The target is 2'-deoxynucleoside 5'-phosphate N-hydrolase 1.

Target sequence: MKAYITCPISHTRERLNLLPEIKKIVEARGIEAFVFKEGGTPEEIFQRDYRELKTSDLLIAEVSERSHGVGIEIGLSYALGLKRILLIERGQYVSKLAEGIPDTILIEYKDSQELKELLDNALK

Starting nanobody, numbered sequentially along its chain: QVQLVESGGALVQPGGSLRLSCAASGFIDNIWSMRWYRQAPGKEREWVAGMKVRRGITSYEDSVKGRFTISRDDARNTVYLQMNSLKPEDTAVYYCNVITSPSYWGQGTQVTVSS

This is the structural model for those sequences.
């Protein structure tokens, strides 16, 4: 089992601190984790990300902040047959299109402690 | 205990074809995906092809796309890798991997492409 982990990066960096915590939870369940990386030309970024999505079974995306990149990753995950877990902070909204994708788990959390508990339970 | 057994590995000339099989020794429930990996001497194991079982979505490593085809026999719970237009760089041990809880690996089958 391999998970692709992402959050908004380009417009805002407020969620970057969650990625290491998410990675730890995923790896504690014996799941291989890829965390989205910056760097490279636009072509290199897309090719790397698409290859990592193709080899993954699960997308875990933090979606509390608006991001074109995360939106593209969510769309590709459906086309590639991945499971999806979307993490959203209480009081935030995600696109109706993303919410409408079949077999998507939406986890609403109030703080990082609740996020950890709910995500760990969803990975069981 | 369920085991995966790969078969069909052989010595073949460049441009030739092989079909690899991966069969389970028993029932495996709730399969999410089936994959083929390969490992050449002195290299890391690399992903070759995969199938997401629920919707039958297939994907391939770029170097094998158009030459290799992953398929499944629904009735026998067996996964196949059809390999066409084989090249010397395809020489490796090929491994079957079944993603469920827990995941299963086969022991591997040797494919050698040489004149």
């Amino acid at each position: 089992m391999k998970a692709y982990i992402t959050c908004p990066i380009s417009h805002t960096r407020e969620r970057l601190n969650l990625l290491p915590e998410i990675k730890k939870i995923v790896e504690a369940r014996g799941i291989e984790a890829f965390v989205f990386k910056e760097g490279g030309t636009p072509e290199e970024i897309f090719q790397r990300d698409y290859r990592e999505l193709k080899t993954s079974d699960l997308l875990i995306a933090e979606v509390s902040e608006r991001s074109h990149g995360v939106g593209i990753e969510i769309g590709l995950s459906y086309a590639l047959g991945l499971k999806r877990i979307l993490l959203i902070e209480r009081g935030q909204y995600v696109s109706k299109l993303a919410e409408g994708i079949p077999d998507t788990i939406l986890i609403e959390y109030k703080d990082s402690q609740e996020l950890k508990e709910l995500l760990d339970n969803a990975l069981k | 205990q369920v085991q995966l057994v790969e078969s069909g590995g052989a010595l073949v000339q460049p441009g030739g074809s092989l079909r690899l099989s991966c069969a389970a020794s028993g029932f495996i429930d709730n399969i999410w995906s089936m994959r083929w990996y390969r490992q050449a001497p002195g290299k890391e194991r690399e992903w070759v092809a995969g199938m997401k079982v629920r919707r039958g979505i297939t994907s391939y490593e770029d170097s094998v796309k158009g030459r290799f085809t992953i398929s499944r026999d629904d009735a026998r719970n067996t996964v196949y890798l059809q390999m066409n237009s084989l090249k010397p760089e395809d020489t490796a041990v090929y491994y079957c991997n079944v993603i469920t809880s827990p995941s299963y690996w086969g022991q591997g089958t040797q494919v050698t492409v040489s004149s």

All structures and outcomes here are computed predictions rather than measurements, and real binding may differ.

## Design 1: S101Y

Binder S101, in CDR3, has no steady contact with the target. Replacing it with tyrosine loosens the binder's predicted grip. The model cannot place the variant reliably, so there are no contacts to explain the loss.

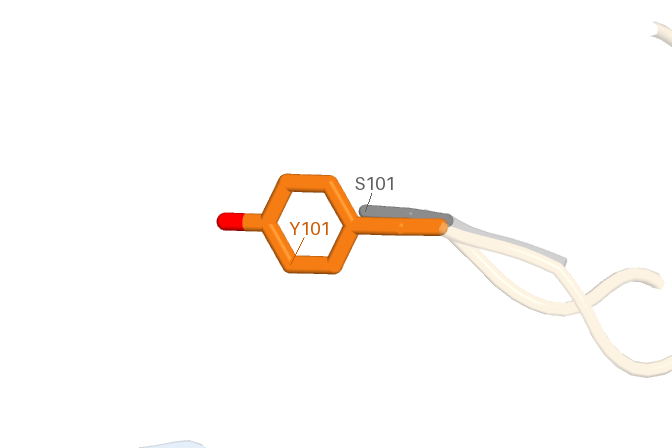
S101Y, with the old side chain gray and the new one orange; target residues, blue in the close-ups, are too distant to appear here. Only one of the repeated predictions is pictured each time, with dashes for its possible hydrogen bonds; a bond that most other predictions lack is treated as absent in the text.

## Design 2: R55Q

In CDR2, R55Q replaces an arginine that lies against target Y78 and hydrogen-bonds to its side chain and backbone. For binding, this is predicted to be detrimental. No dependable pose emerges, but glutamine is shorter and uncharged, and may be a poorer partner for an aromatic ring.

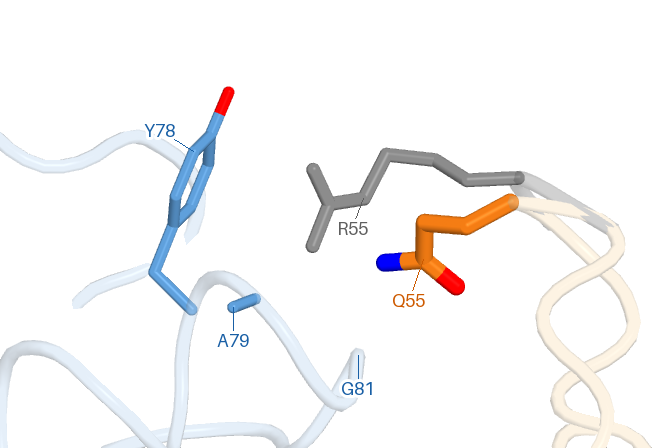
R55Q beside target Y78, A79 and G81.

## Design 3: K52Y

K52Y replaces a CDR2 lysine that hydrogen-bonds to the backbone of target S56 and rests on G81. Relative to the working design, still the starting sequence, the modelled interaction is far weaker. The variant's placement is uncertain; a rigid ring probably fits badly where a slender lysine reaches the target's main chain.

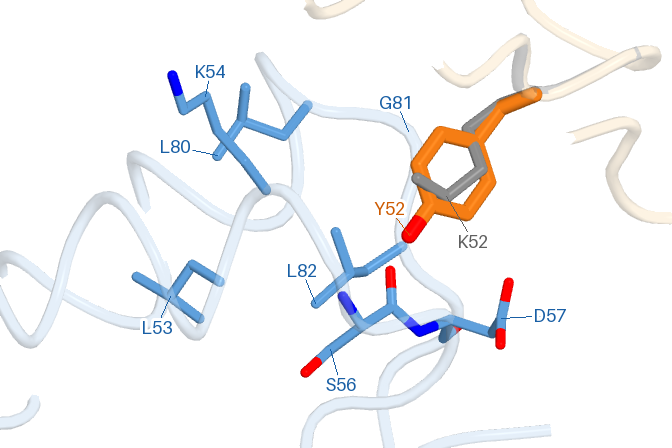
K52Y laid onto the earlier pose, among target L53, K54, S56, D57, L80, G81 and L82.

## Design 4: R55S

R55S puts serine in place of the binder arginine that engages target Y78. This is expected to hinder binding greatly. The model settles on no convincing arrangement, though the result fits a need for reach and charge, since serine is neutral and shorter even than glutamine.

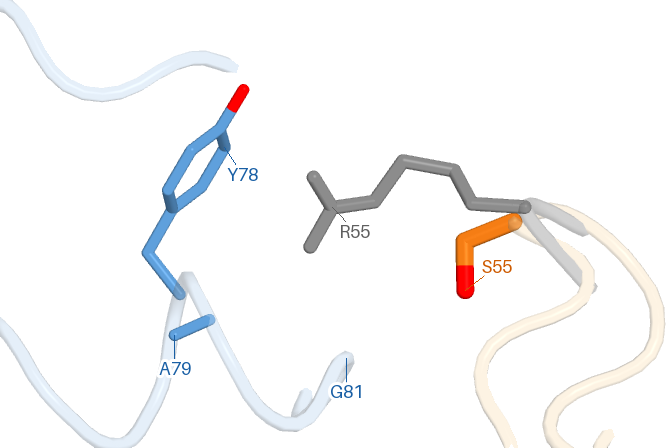
R55S superposed on the earlier pose, with target Y78, A79 and G81.

## Design 5: I99L

The binder is altered by I99L, at a CDR3 residue that leans on target M1. Its predicted grip is sharply loosened, and the pose becomes unreliable. Leucine is similarly hydrophobic but branches farther from the backbone, so shape may be the difficulty.

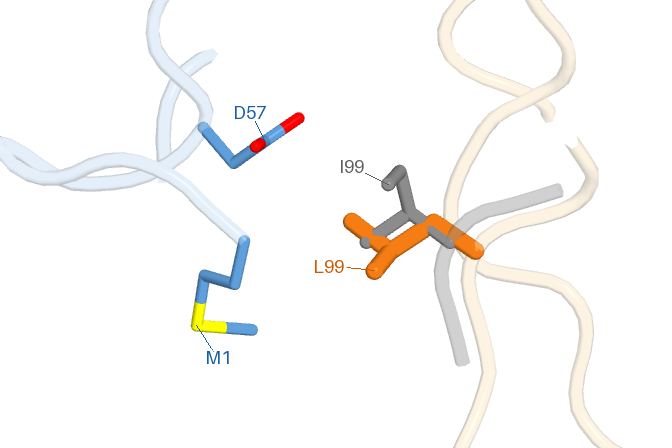
I99L near target M1 and D57.

## Design 6: R35H

R35H replaces a CDR1 arginine that forms a salt bridge with target D57 and a hydrogen bond to the T55 backbone. For predicted binding, the replacement is strongly beneficial, and this becomes the working design.

H35 hydrogen-bonds to target D57. Elsewhere, binder W32 gains packing against target D103, binder W47 meets target K54, and binder K52 bonds to the backbone of target L80. The compact histidine plausibly keeps a polar partner for the aspartate while letting the surrounding surfaces settle together.

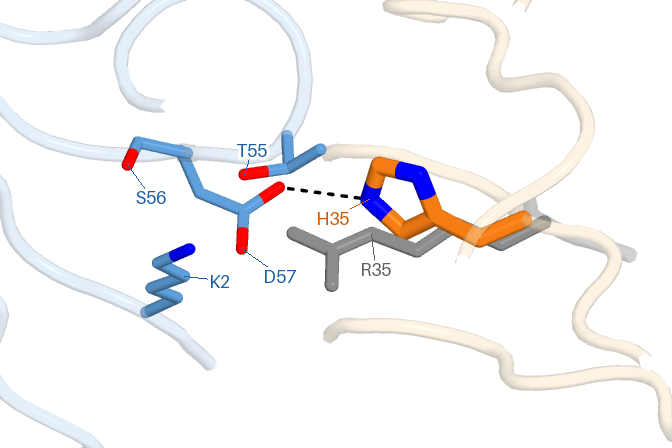
R35H with target K2, T55, S56 and D57.

## Design 7: R55Q alongside H35

R55Q is now made in the H35 background, where the arginine still lies on target Y78 and bonds to its backbone. Relative to the working design, the computed interaction is much weaker.

Q55 rests on target G81 instead, and contacts around target K54 rearrange: binder K52 and I57 gain them, while W47 and S59 lose their packing and Y60 its backbone hydrogen bond. The arginine seems to help position the binder well beyond its own site.

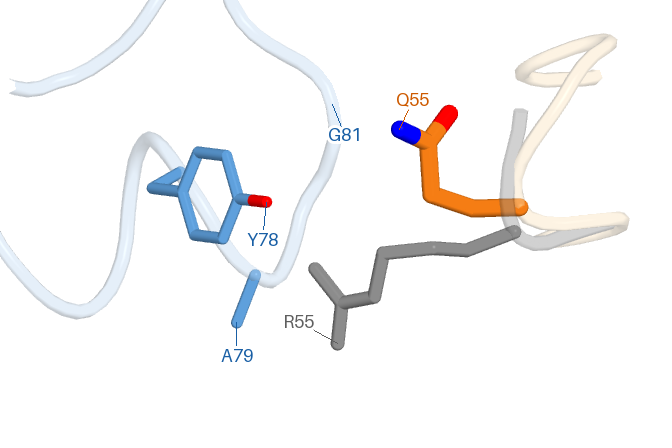
R55Q with target Y78, A79 and G81, the old binder laid onto the new pose.

## Design 8: S101Y alongside H35

S101Y again replaces a CDR3 serine with no consistent partner on the target. For this binder, it is predicted to hinder binding. Y101 lies against target L123 and K124 and hydrogen-bonds to the L123 backbone. These added contacts at the target's C-terminus do not explain the loss.

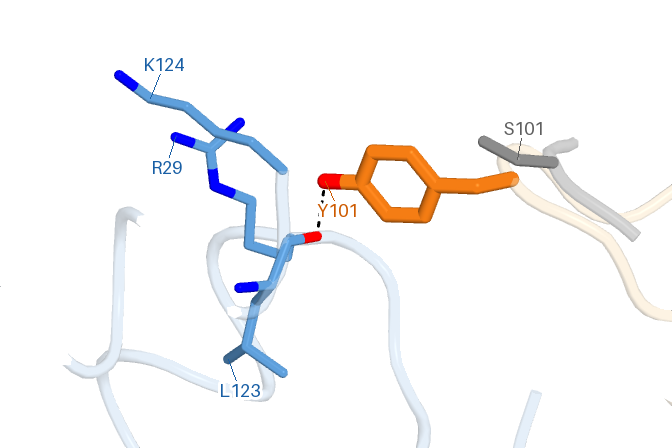
S101Y near target R29, L123 and K124.

## Design 9: I99V

I99V shortens a binder side chain that now touches target M1 and D57. The predicted grip stays about as it was, and the working design keeps isoleucine. Valine touches the same residues and also branches next to the backbone, suggesting that the extra carbon contributes little.

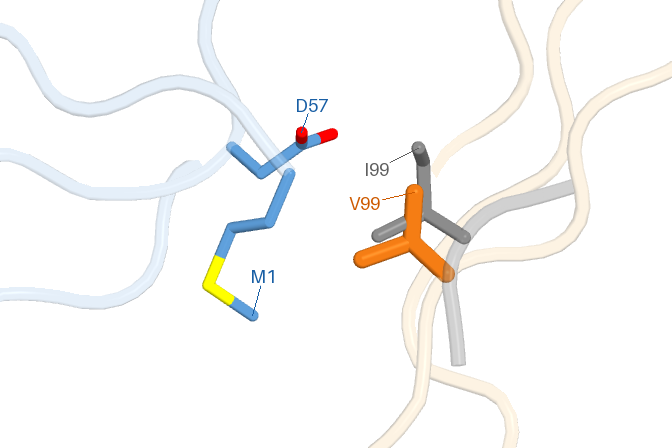
I99V beside target M1 and D57.

## Design 10: S59V

S59V replaces a CDR2 serine that sits against target K54. For modelled binding, it is detrimental.

Valine keeps that contact, but binder H35 loses its hydrogen bond to target D57, binder I99 leaves the same aspartate, and binder W32 trades target D103 for M1. New contacts from binder K52 and I57 apparently do not compensate. The bulkier side chain may disturb how the binder seats.

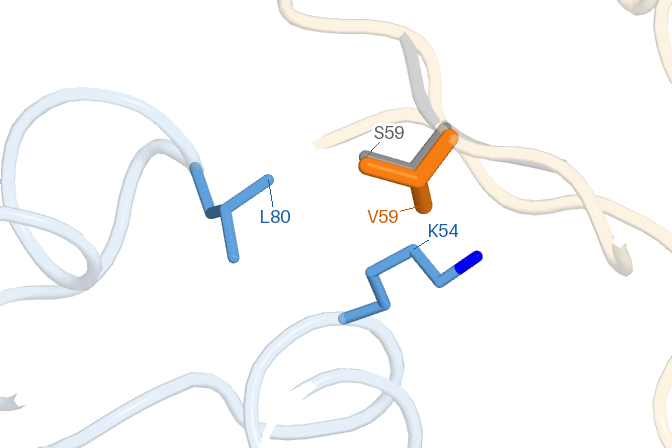
S59V with target K54 and L80.

## Design 11: K52F

K52F removes the binder lysine that bonds to the backbones of target S56 and L80 and touches G81. The interaction is predicted to be far weaker than in the working design. No trustworthy pose results, but phenylalanine's side chain cannot donate hydrogen bonds. Together with the tyrosine result, this suggests a need for a flexible chain ending in an amine.

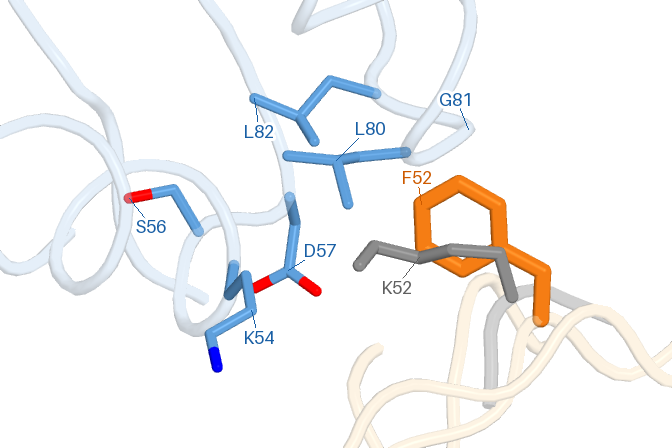
K52F laid onto the earlier pose, among target K54, S56, D57, L80, G81 and L82.

## Design 12: I99P

I99P puts proline in place of the CDR3 isoleucine that contacts target M1 and D57. This is predicted to help binding, and it joins H35 in the working design.

P99 makes a main-chain hydrogen bond with the backbone of target M1 and lies against K2. Binder H35 exchanges its bond to target D57 for packing on T55, and binder W32 moves from target D103 to M1. Binder K52 leaves target G81 and gains a bond to the K54 backbone. Proline restricts the main chain, and may hold CDR3 in a shape suited to the target's N-terminus.

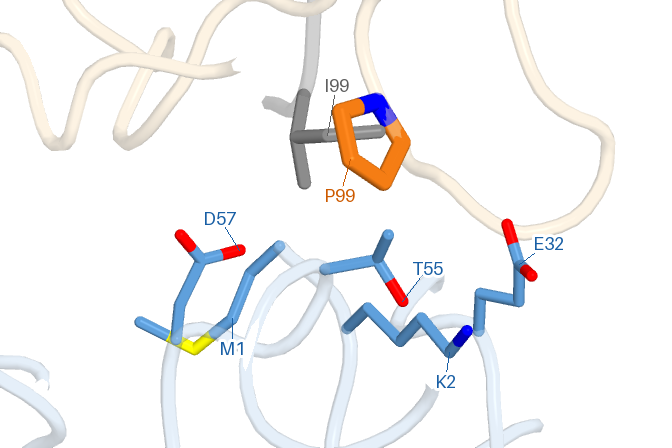
I99P with target M1, K2, E32, T55 and D57, the old binder superposed on the new pose.

## Design 13: D29S and S101Y

The binder is altered by D29S and S101Y together. D29, in CDR1, has no stable target contact, while S101 now touches target G30 and I31 and bonds to G30 backbone to backbone. The predicted grip is tightened, and both replacements are carried forward.

S29 likewise finds no steady partner. Y101 keeps the serine's contacts and adds packing against target E27. Tyrosine may suit this position now that the proline-containing loop lies along the target, but its contribution cannot be separated from that of D29S.

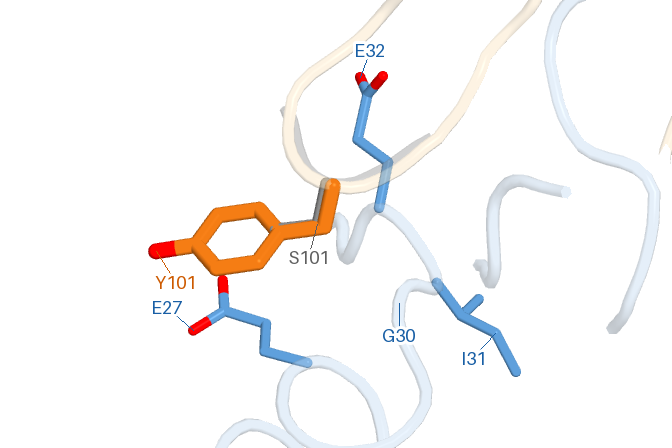
S101Y with target E27, G30, I31 and E32.

## Design 14: S33A

S33A removes the CDR1 hydroxyl that hydrogen-bonds to target D57. For predicted binding, this is severely detrimental.

Alanine only grazes the aspartate, and the pose shifts. Binder H35 takes up a bond to target D57 but leaves T55, while binder K52 loses its bond to the target K54 backbone. Despite a new salt bridge from binder R54 to target D103, the rearrangement seems a poor substitute for the serine's anchoring bond.

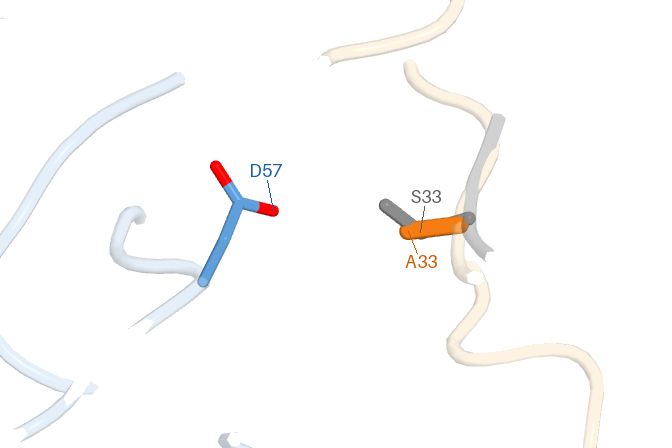
S33A beside target D57, the old binder laid onto the new pose.

## Design 15: T100I and Y101K

T100I and Y101K change adjacent CDR3 residues. T100 only brushes target M1, G30 and E32, whereas Y101 lies across target E27, G30 and I31. Relative to the working design, the pair makes the computed interaction much weaker.

I100 remains peripheral. K101 keeps the backbone bond to target G30 and forms a salt bridge with E27, but no longer touches I31. A charge pair may be worth less here than the ring's packing, although either replacement could be responsible.

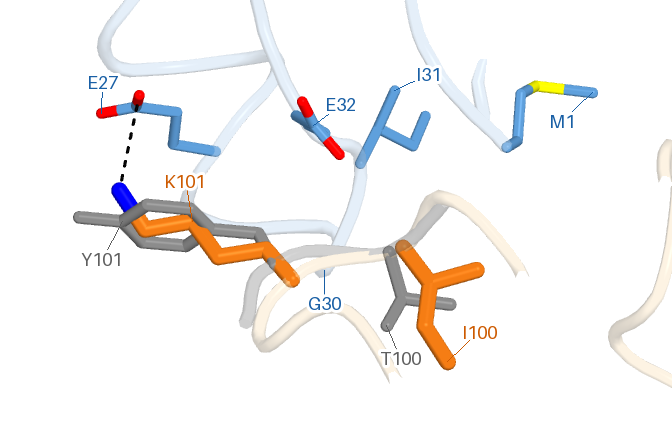
T100I and Y101K with target M1, E27, G30, I31 and E32.

## Design 16: R55Y

R55Y replaces the CDR2 arginine, which now rests on target G81 and forms a salt bridge with D103. This is expected to hinder binding greatly.

Y55 touches the same residues, but a hydrogen bond replaces the salt bridge. The pose shifts: binder W32 leaves target M1 and D57 for G81, L82 and D103, and binder H35 comes off target T55. As with glutamine and serine, losing a long, positive side chain is the likely cause.

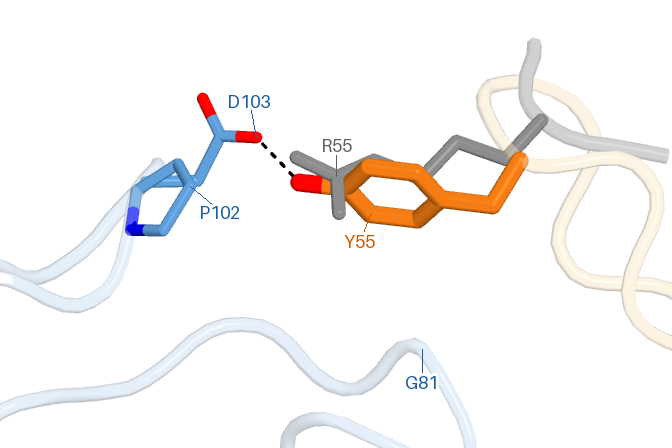
R55Y with target G81, P102 and D103, the old binder superposed on the new pose.

## What this target wants from a binder

The best overall is design 13, carrying D29S, R35H, I99P and S101Y. It is predicted to bind far better than the start, and its interface is modelled with confidence.

Final sequence: QVQLVESGGALVQPGGSLRLSCAASGFISNIWSMHWYRQAPGKEREWVAGMKVRRGITSYEDSVKGRFTISRDDARNTVYLQMNSLKPEDTAVYYCNVPTYPSYWGQGTQVTVSS

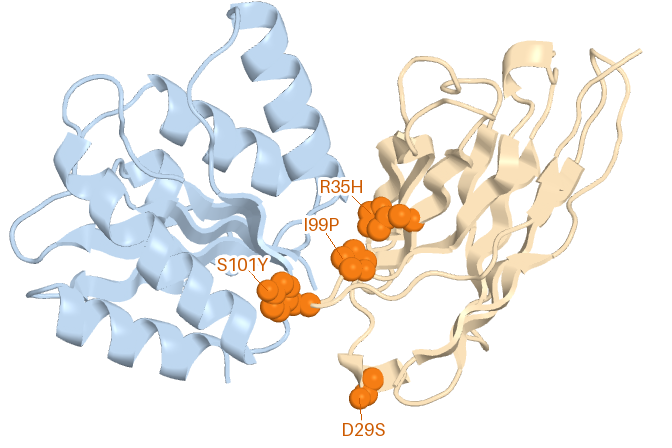
The final complex, with the target pale blue, the binder pale orange and the side chains that differ from the start as orange spheres.

In CDR1, the predictions favor a small hydrogen-bonding residue, S33, facing target D57, and a compact histidine over arginine at 35, against target T55. Beside them, binder W32 covers target M1, D57 and K83.

In CDR2, they favor long, positive side chains: K52 to reach the backbones of target K54, S56 and L80, and R55 to pair with target D103. Serine is preferred to valine at binder position 59. In the framework, W47 and Y60 hold target K54, and binder E61 pairs with target R51, though these positions, like W32, are not varied.

In CDR3, they favor proline at 99 against the target's N-terminus. Tyrosine at 101, across target E27, G30 and I31, is favored only in the company of P99 and S29.

The predictions argue against aromatic rings at binder position 52, neutral residues at 55, leucine at 99 and removal of the hydroxyl at 33. They also favor judging a replacement by the whole interface, since an added contact can accompany weaker modelled binding, and a lost salt bridge can accompany a large gain.